# A minibinder at the surface of a MarR family regulator

The target was a MarR family transcriptional regulator from Alphaproteobacteria, possibly a single domain of the full protein.

Target sequence: MAISPADAICQFIPPFLRFLRQGMAELDLSPARFQILQALSKGQARSMVDLAERLCVTKRNITTLVDGLEKDGLAARRPHPTDRRSTLVVLTQTGEAVFVEAARVQTESLTELLGNLEPAEREAMAQALTHLTDALALKLEN

The starting binder was a helical protein of 93 residues: MSELEKRYIELAEKYIEKGKELIPEDELEKLENLKKELEKYKKDGDLGHLFKIAGYLIKVVFGIDEDADDKKIDELYELMEEIVKVFIEIKHQ

Co-folded model of the target and the binder:
């Protein structure tokens, strides 16, 4: 009996997360570190609270992650321009470069994985995922 | 309780034990909540608890300590994969 689309998504996520983790490990990046780099990419400045919320981790855990990125020269803290109690995190120039390279390697790995699909399957998947991404954006606004 | 349901519980309990080794103390609430849902499932058999557990499985792996041993991390991911497979089988029994 054919698997439902919902069950197919659920079954796909765990091995996909493992695949992504293994690829990032070759670059000395954890998934959590990659997510922070991505959230701060393209010149974004984000508060520690915002980063913790995005990663679904505690404020203490996000502090440890940002400390490690700072130690490695990938991120920097700076004062919030209007709220003295708040701290913003930004990528350094090196952090931006590391993210760009990591994103390139990830895209390359995904492209190789997707090469196992027929072209029509790839197109249908891309179209469906685009629609689902739009739907998720609307649900997560609330 | 079916053999699939017994296997699910065994895998989930193993996940909780191994997860405690891999996440910082301030993230343990994720595993406590997973355990609470598992105990509710043992009591009433409601599949809704298994859906909530699936969410916690993912949240736990995103909280893994940066210093954690890679081999133990891989084992935890493999447990998550197996738990999700068994969950799907339970839904179809």
């Amino acid at each position: 009996m054919a698997i439902s689309p919902a069950d197919a998504i659920c079954q796909f996520i765990p091995p996909f997360l493992r695949f992504l983790r293994q690829g990032m490990a070759e670059l000395d990046l954890s998934p959590a570190r990659f997510q922070i780099l991505q959230a701060l990419s393209k010149g974004q400045a984000r508060s520690m609270v915002d980063l913790a919320e995005r990663l679904c981790v505690t404020k203490r855990n996000i502090t440890t992650l940002v400390d490690g990125l700072e130690k490695d020269g990938l991120a920097a803290r700076r004062p919030h321009p209007t709220d003295r109690r708040s701290t913003l995190v930004v990528l350094t120039q090196t952090g931006e470069a590391v993210f760009v390279e990591a994103a390139r390697v990830q895209t390359e790995s995904l492209t190789e994985l997707l090469g196992n699909l027929e072209p029509a399957e790839r197109e249908a998947m891309a179209q469906a995922l685009t629609h689902l991404t739009d739907a998720l954006a609307l649900k997560l606004e609330n | 309780m079916s053999e699939l349901e017994k296997r699910y519980i065994e895998l989930a309990e193993k996940y909780i034990e191994k997860g405690k080794e891999l996440i910082p103390e301030d993230e343990l609430e994720k595993l406590e909540n997973l355990k609470k849902e598992l105990e509710k499932y043992k009591k009433d058999g409601d599949l809704g608890h298994l859906f909530k557990i699936a969410g916690y499985l993912i949240k736990v792996v995103f909280g893994i300590d940066e210093d954690a041993d890679d081999k133990k991390i891989d084992e935890l991911y493999e447990l998550m994969e197996e738990i999700v497979k068994v969950f799907i089988e339970i839904k179809h029994q």

The site on the target included a helical stretch from Asp7 to Gln22, a patch from Ser30 to Gln35, and a region from Leu55 to Leu65 containing the loop Cys56 to Thr58. All structures and binding effects described here were predicted by computation, and none is an experimental result. Each design was made from the parent sequence, the best one up to that point, and compared with it.

## The target's Thr58 loop and neighboring surfaces

Design 1, p.Glu27His + p.Ile88Asn, ranked far worse than the starting sequence. Binder Glu27 had hydrogen-bonded to the side chains of target Thr58 and Asn61 and to the Thr58 backbone, and histidine kept only the backbone bond. Asn88 found the backbone of target Asp7 but put a polar group where isoleucine had rested against Asp7 and Gln11. Either replacement could have been costly.

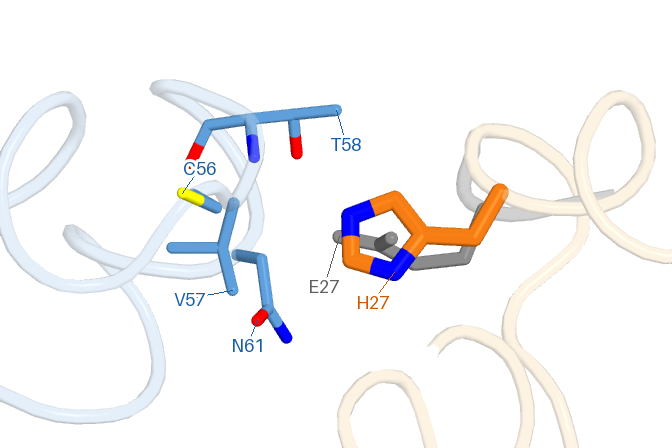
Binder p.Glu27His beside target Val57, Thr58 and Asn61, with the old side chain gray, the new one orange and target residues blue. The close-ups each come from a single predicted structure, whose polar contacts are dashed; a bond that most other predictions lack is treated as absent in the text.

With p.Ile58Asp + p.Phe62Met + p.Glu81Asp, design 2 showed a steep fall in computed binding. Binder Ile58 had lain against target Leu17, a nonpolar partner that aspartate hardly reached. The shorter Asp81 lost the salt bridge to target Arg18 and drew back from Pro14 and Pro15. These losses apparently outweighed the closer fit of Met62 against target Ala32, Gln35 and Leu55.

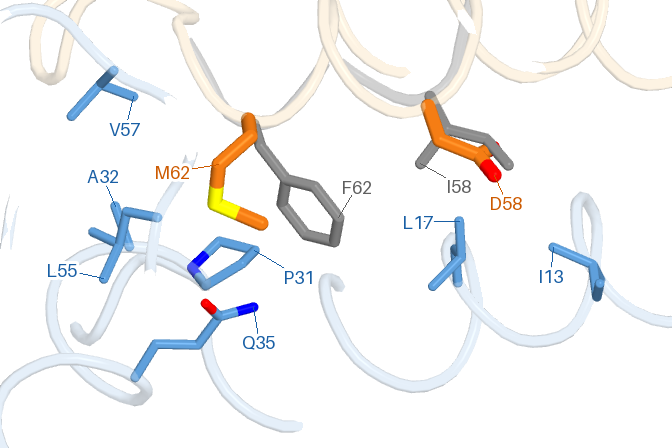
Binder p.Phe62Met and p.Ile58Asp with target Leu17, Ala32, Gln35 and Leu55.

The predicted effect of design 3, p.Glu27His + p.Asp74Glu + p.Lys91Arg, was negative. Binder His27 again lacked the bonds to the side chains of target Thr58 and Asn61. Glu74 kept the salt bridge to target Arg21 and added Arg18 and Gln22, while Arg91 preserved the pairing with target Asp7. Position 27 was therefore the likeliest source of the decline.

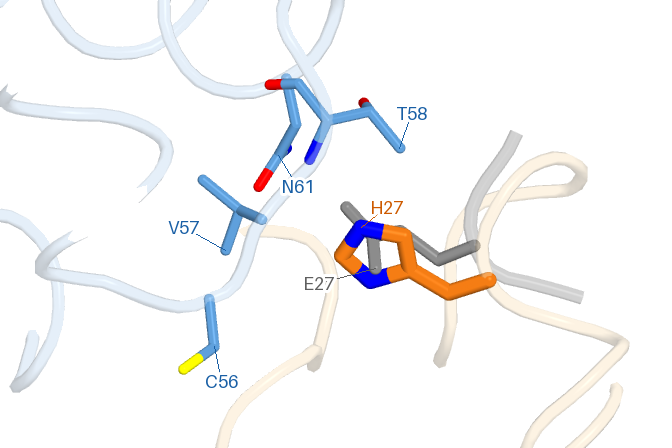
Binder p.Glu27His against target Cys56, Val57, Thr58 and Asn61.

Design 4, p.Asp26Thr + p.Glu27Arg, was greatly inferior by the score. Both binder carboxylates had hydrogen-bonded to target Thr58. Threonine only grazed that residue, arginine merely leaned on target Asn61, and binder Lys30 lost its bond to the backbone of target Cys56. The loop seemed to need well-placed hydrogen-bond acceptors.

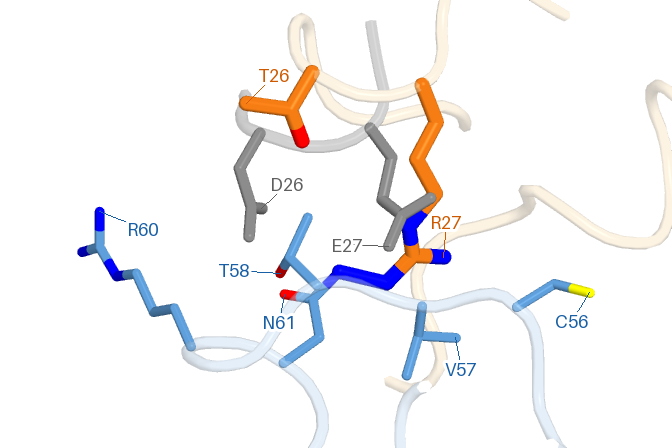
Binder p.Asp26Thr and p.Glu27Arg near target Thr58, Arg60 and Asn61.

## The target's arginines and prolines

In design 5, p.Glu66Arg + p.Asp70Tyr, computed binding went down. Binder Glu66 had hydrogen-bonded to target Ser30 and lain beside Arg33, whereas arginine lost the bond and brought like charges together. Tyr70 touched target Arg21 and Ala25 but could not form the salt bridge that aspartate had made with Arg21. Both replacements removed negative charge from a positive neighborhood, a plausible cause.

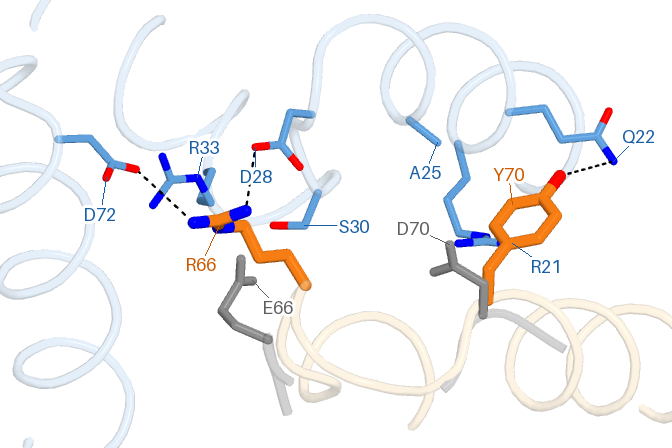
Binder p.Glu66Arg and p.Asp70Tyr with target Arg21, Ala25, Ser30 and Arg33.

Design 6, p.Tyr77Gly + p.Glu78Arg, was expected to hurt binding. The ring of binder Tyr77 had covered target Leu17, Arg18 and Arg21, and glycine left almost none of that contact. At position 78, a salt bridge with target Arg18 gave way to a meeting of positive charges. Lost packing and repulsion may both have contributed.

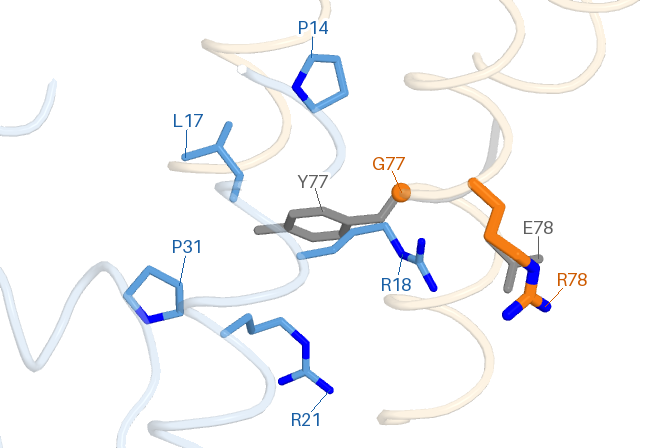
Binder p.Tyr77Gly and p.Glu78Arg facing target Leu17, Arg18 and Arg21.

Design 7 combined p.Glu66Arg + p.Glu81Asp + p.Val84Ile and ranked worse. This time binder Arg66 made no lasting contact with the target. Asp81 still met target Pro14 but no longer Pro15 or Arg18. The larger Ile84 reached target Cys10 as well as Pro14, which seemingly did not make up for the lost polar interactions.

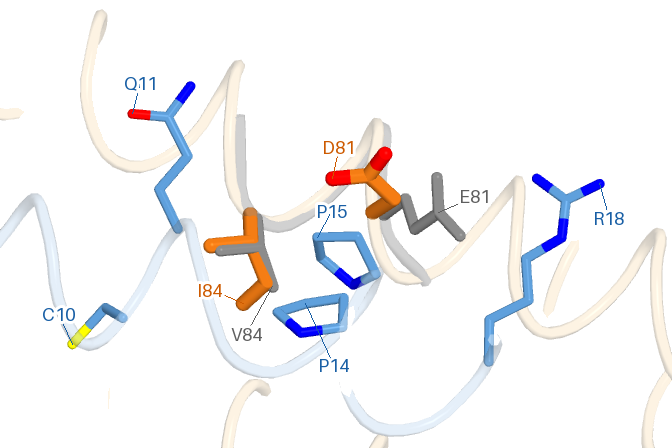
Binder p.Glu81Asp and p.Val84Ile along target Cys10, Pro14, Pro15 and Arg18.

For design 8, p.Asp74Glu + p.Tyr77Asp, the predicted effect was negative. Binder Glu74 paired with target Arg18 instead of Arg21. Asp77 bridged to Arg21, but binder Asp70 lost its own bridge there, and target Leu17 lost contact with binder positions 58 and 77. An extra acid thus appeared to reshuffle the ion pairs while sacrificing nonpolar contact.

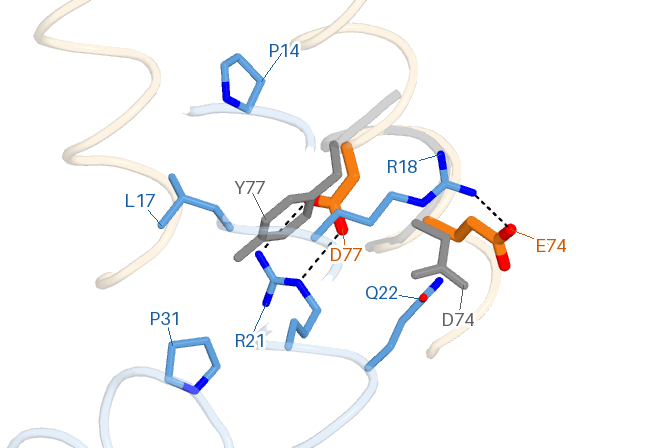
Binder p.Tyr77Asp and p.Asp74Glu around target Leu17, Arg18 and Arg21.

Design 9, p.Ile73Val + p.Glu78Met, ranked better and became the parent sequence. Binder Val73 touched target Arg21 as isoleucine had, and Met78 lay along target Arg18 without glutamate's salt bridge. Binder Asp74 switched from target Arg21 to Arg18 and Gln22, and binder Glu81 released Arg18. Methionine may have suited the aliphatic part of the arginine while a neighboring acid met its charge, although neither replacement was tested alone.

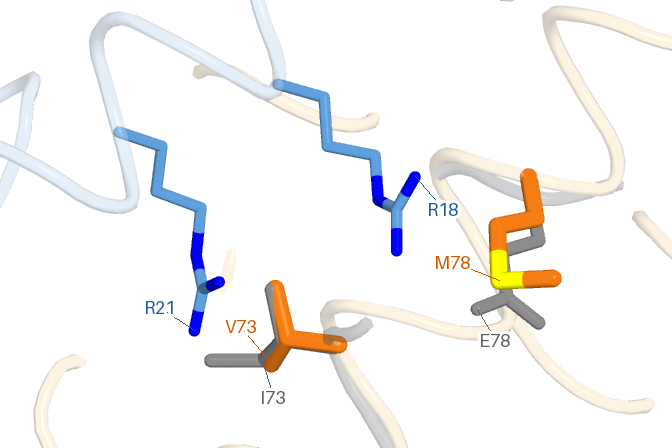
Binder p.Glu78Met and p.Ile73Val beside target Arg18 and Arg21.

## From target Asp7 toward Leu17

Computed binding went down in design 10, p.Val73Ala + p.Lys91Glu. Alanine at binder position 73 was too short to do more than brush target Arg21. Binder Lys91 had formed a salt bridge with target Asp7, and glutamate set a like charge there instead, probably making this end of the interface repulsive.

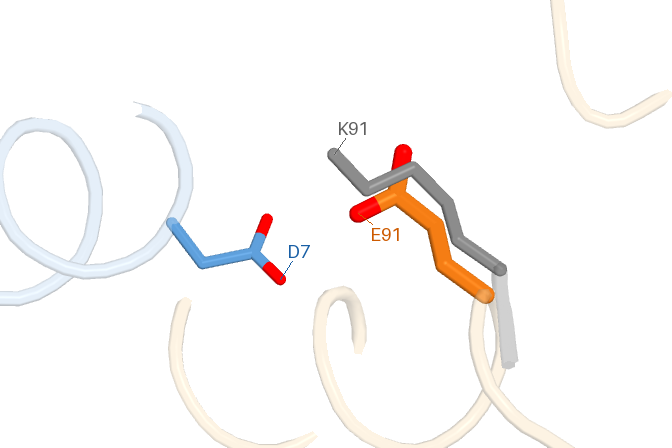
Binder p.Lys91Glu next to target Asp7.

Design 11, p.Met80Phe + p.Ile88Glu, had a strongly negative predicted effect. Binder Phe80 rested on target Pro14, as methionine had. Glu88 still touched target Asp7 and Gln11 but placed a carboxylate close to that of Asp7. Repulsion was the more visible explanation, though a poor fit of the rigid phenylalanine could not be excluded.

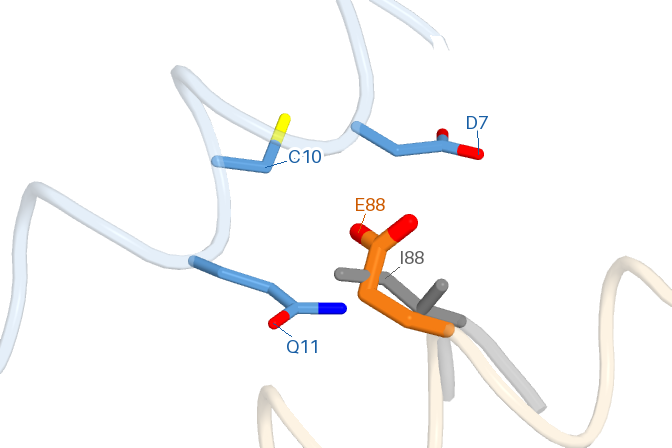
Binder p.Ile88Glu with target Asp7, Cys10 and Gln11.

Design 12, p.Met78Phe + p.Ile88Val, was inferior by the score. Binder Phe78 lost most of the contact that flexible methionine had made with target Arg18. Val88 retained target Asp7 and Gln11 as partners, with a smaller nonpolar surface. Looser packing at either position might have been responsible.

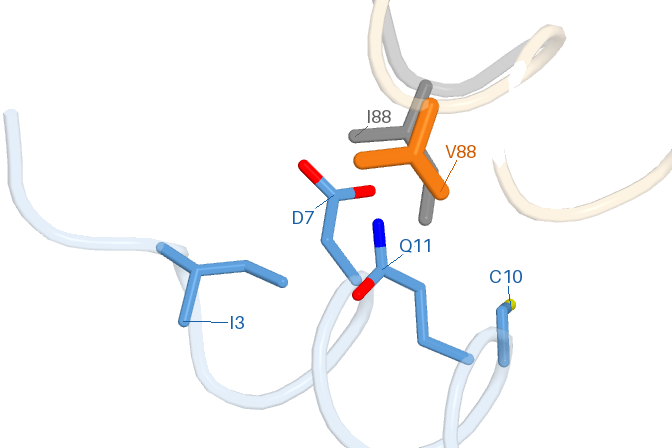
Binder p.Ile88Val near target Asp7, Cys10 and Gln11.

Design 13, p.Pro24Gly + p.Ile58Trp + p.Glu81Lys, ranked much worse. Glycine removed binder Pro24's faint contact with target Asn61 and probably loosened that binder loop. Trp58 extended beyond target Leu17 to Ile13 and Pro14, while Lys81 largely left the target's Pro14 and Pro15. The wider reach of tryptophan did not rescue the design, and its bulk may have crowded the site.

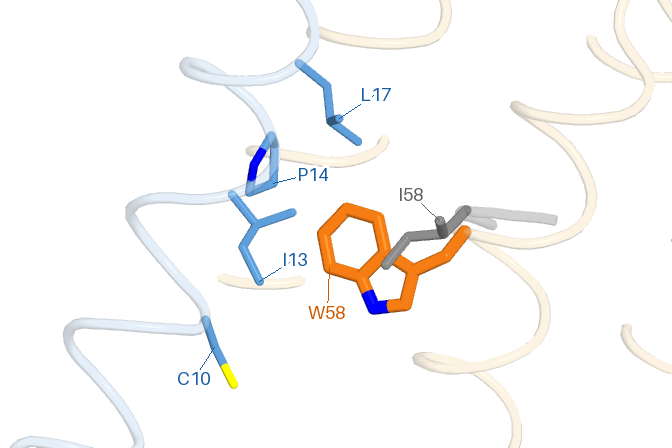
Binder p.Ile58Trp against target Ile13, Pro14 and Leu17.

The predicted effect of design 14, p.Gly63Val + p.Ile64Val + p.His92Asn, was positive, and it became the parent sequence. The replaced residues' own contacts did not explain this. Binder position 63 still only skimmed target Val57 and Asn61, position 64 still had no stable partner, and Asn92 kept histidine's hydrogen bond to target Asp7. However, binder Phe62 gained contact with target Pro31, Ala32 and Gln35, so the adjacent valines may have helped to position its ring.

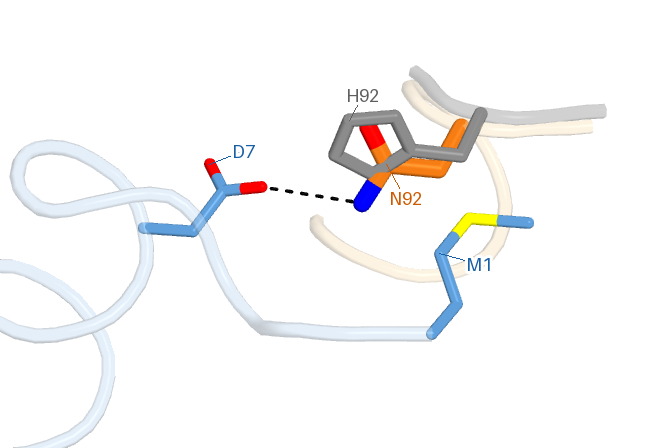
Binder p.His92Asn with target Met1 and Asp7.

## Around target Arg18, Arg21 and Gln22

Design 15, p.Tyr77Gln + p.Ile88Val, was expected to hurt binding. Of the tyrosine's partners, binder Gln77 kept target Arg18 but lost Leu17 and Arg21, and binder Asp70 no longer bridged to Arg21. Val88 again kept its contacts with target Asp7 and Gln11. Like glycine and aspartate, glutamine seemed unable to stand in for the broad ring.

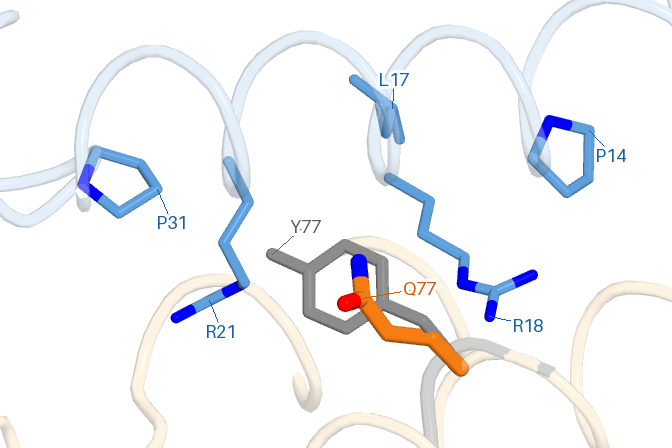
Binder p.Tyr77Gln facing target Leu17, Arg18 and Arg21.

Design 16, p.Asp26Asn + p.Asp74Met, ranked worse. Binder Asn26 stayed near target Arg60 and Asn61 but lost aspartate's hydrogen bonds to Thr58 and the Asn61 backbone. Met74 lay against target Arg18, Arg21 and Gln22, without the salt bridge to Arg18 or the hydrogen bond to Gln22. Proximity alone appeared to be a poor substitute for these polar interactions.

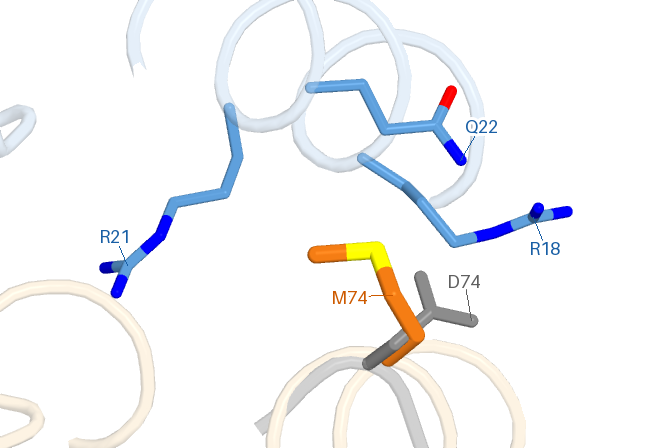
Binder p.Asp74Met among target Arg18, Arg21 and Gln22.

## What the target asked of a binder

The best was design 14, which carried p.Gly63Val + p.Ile64Val + p.Ile73Val + p.Glu78Met + p.His92Asn relative to the start. It ranked far better than the starting sequence, and its interface was predicted with confidence.

Final sequence: MSELEKRYIELAEKYIEKGKELIPEDELEKLENLKKELEKYKKDGDLGHLFKIAGYLIKVVFVVDEDADDKKVDELYMLMEEIVKVFIEIKNQ

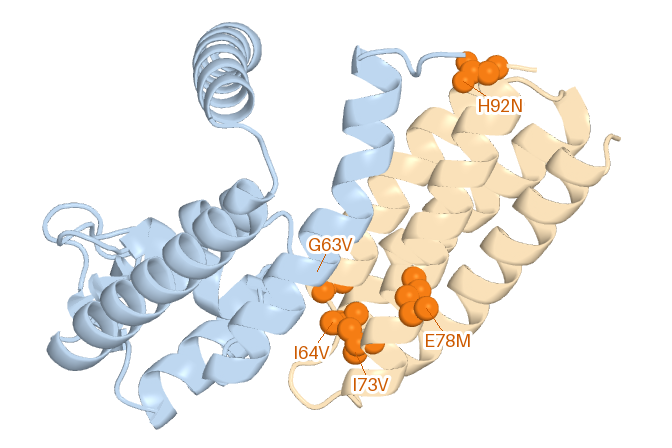
The final complex, with the target pale blue, the binder pale orange and the side chains that differ from the start shown as orange spheres.

Because replacements always came in groups, preferences at single positions remained inferences. The predictions favored acids at binder positions 26 and 27 to hydrogen-bond with target Thr58 and Asn61, and at 66, 70 and 74 to pair with target Arg33, Arg21 and Arg18. Target Asp7 was best matched by a positive side chain at binder position 91 and a hydrogen-bonding one at 92.

Between these polar anchors, the predictions favored fitted, mostly nonpolar side chains. Binder Ile58 and Tyr77 covered target Leu17, and Phe62 filled the patch around target Pro31 and Ala32. Binder Val73 and Met78 lay along the target's arginines, Met80, Val84 and the long Glu81 met target Pro14, and Ile88 rested against target Asp7 and Gln11.

The predictions argued against like charges beside target Asp7, Arg18 or Arg33, against losing the acids at the Thr58 loop or the ring at binder position 77, and against polar residues in place of binder Ile58 or Ile88. They gave little reason to add bulk or ion pairs at the expense of an existing fit.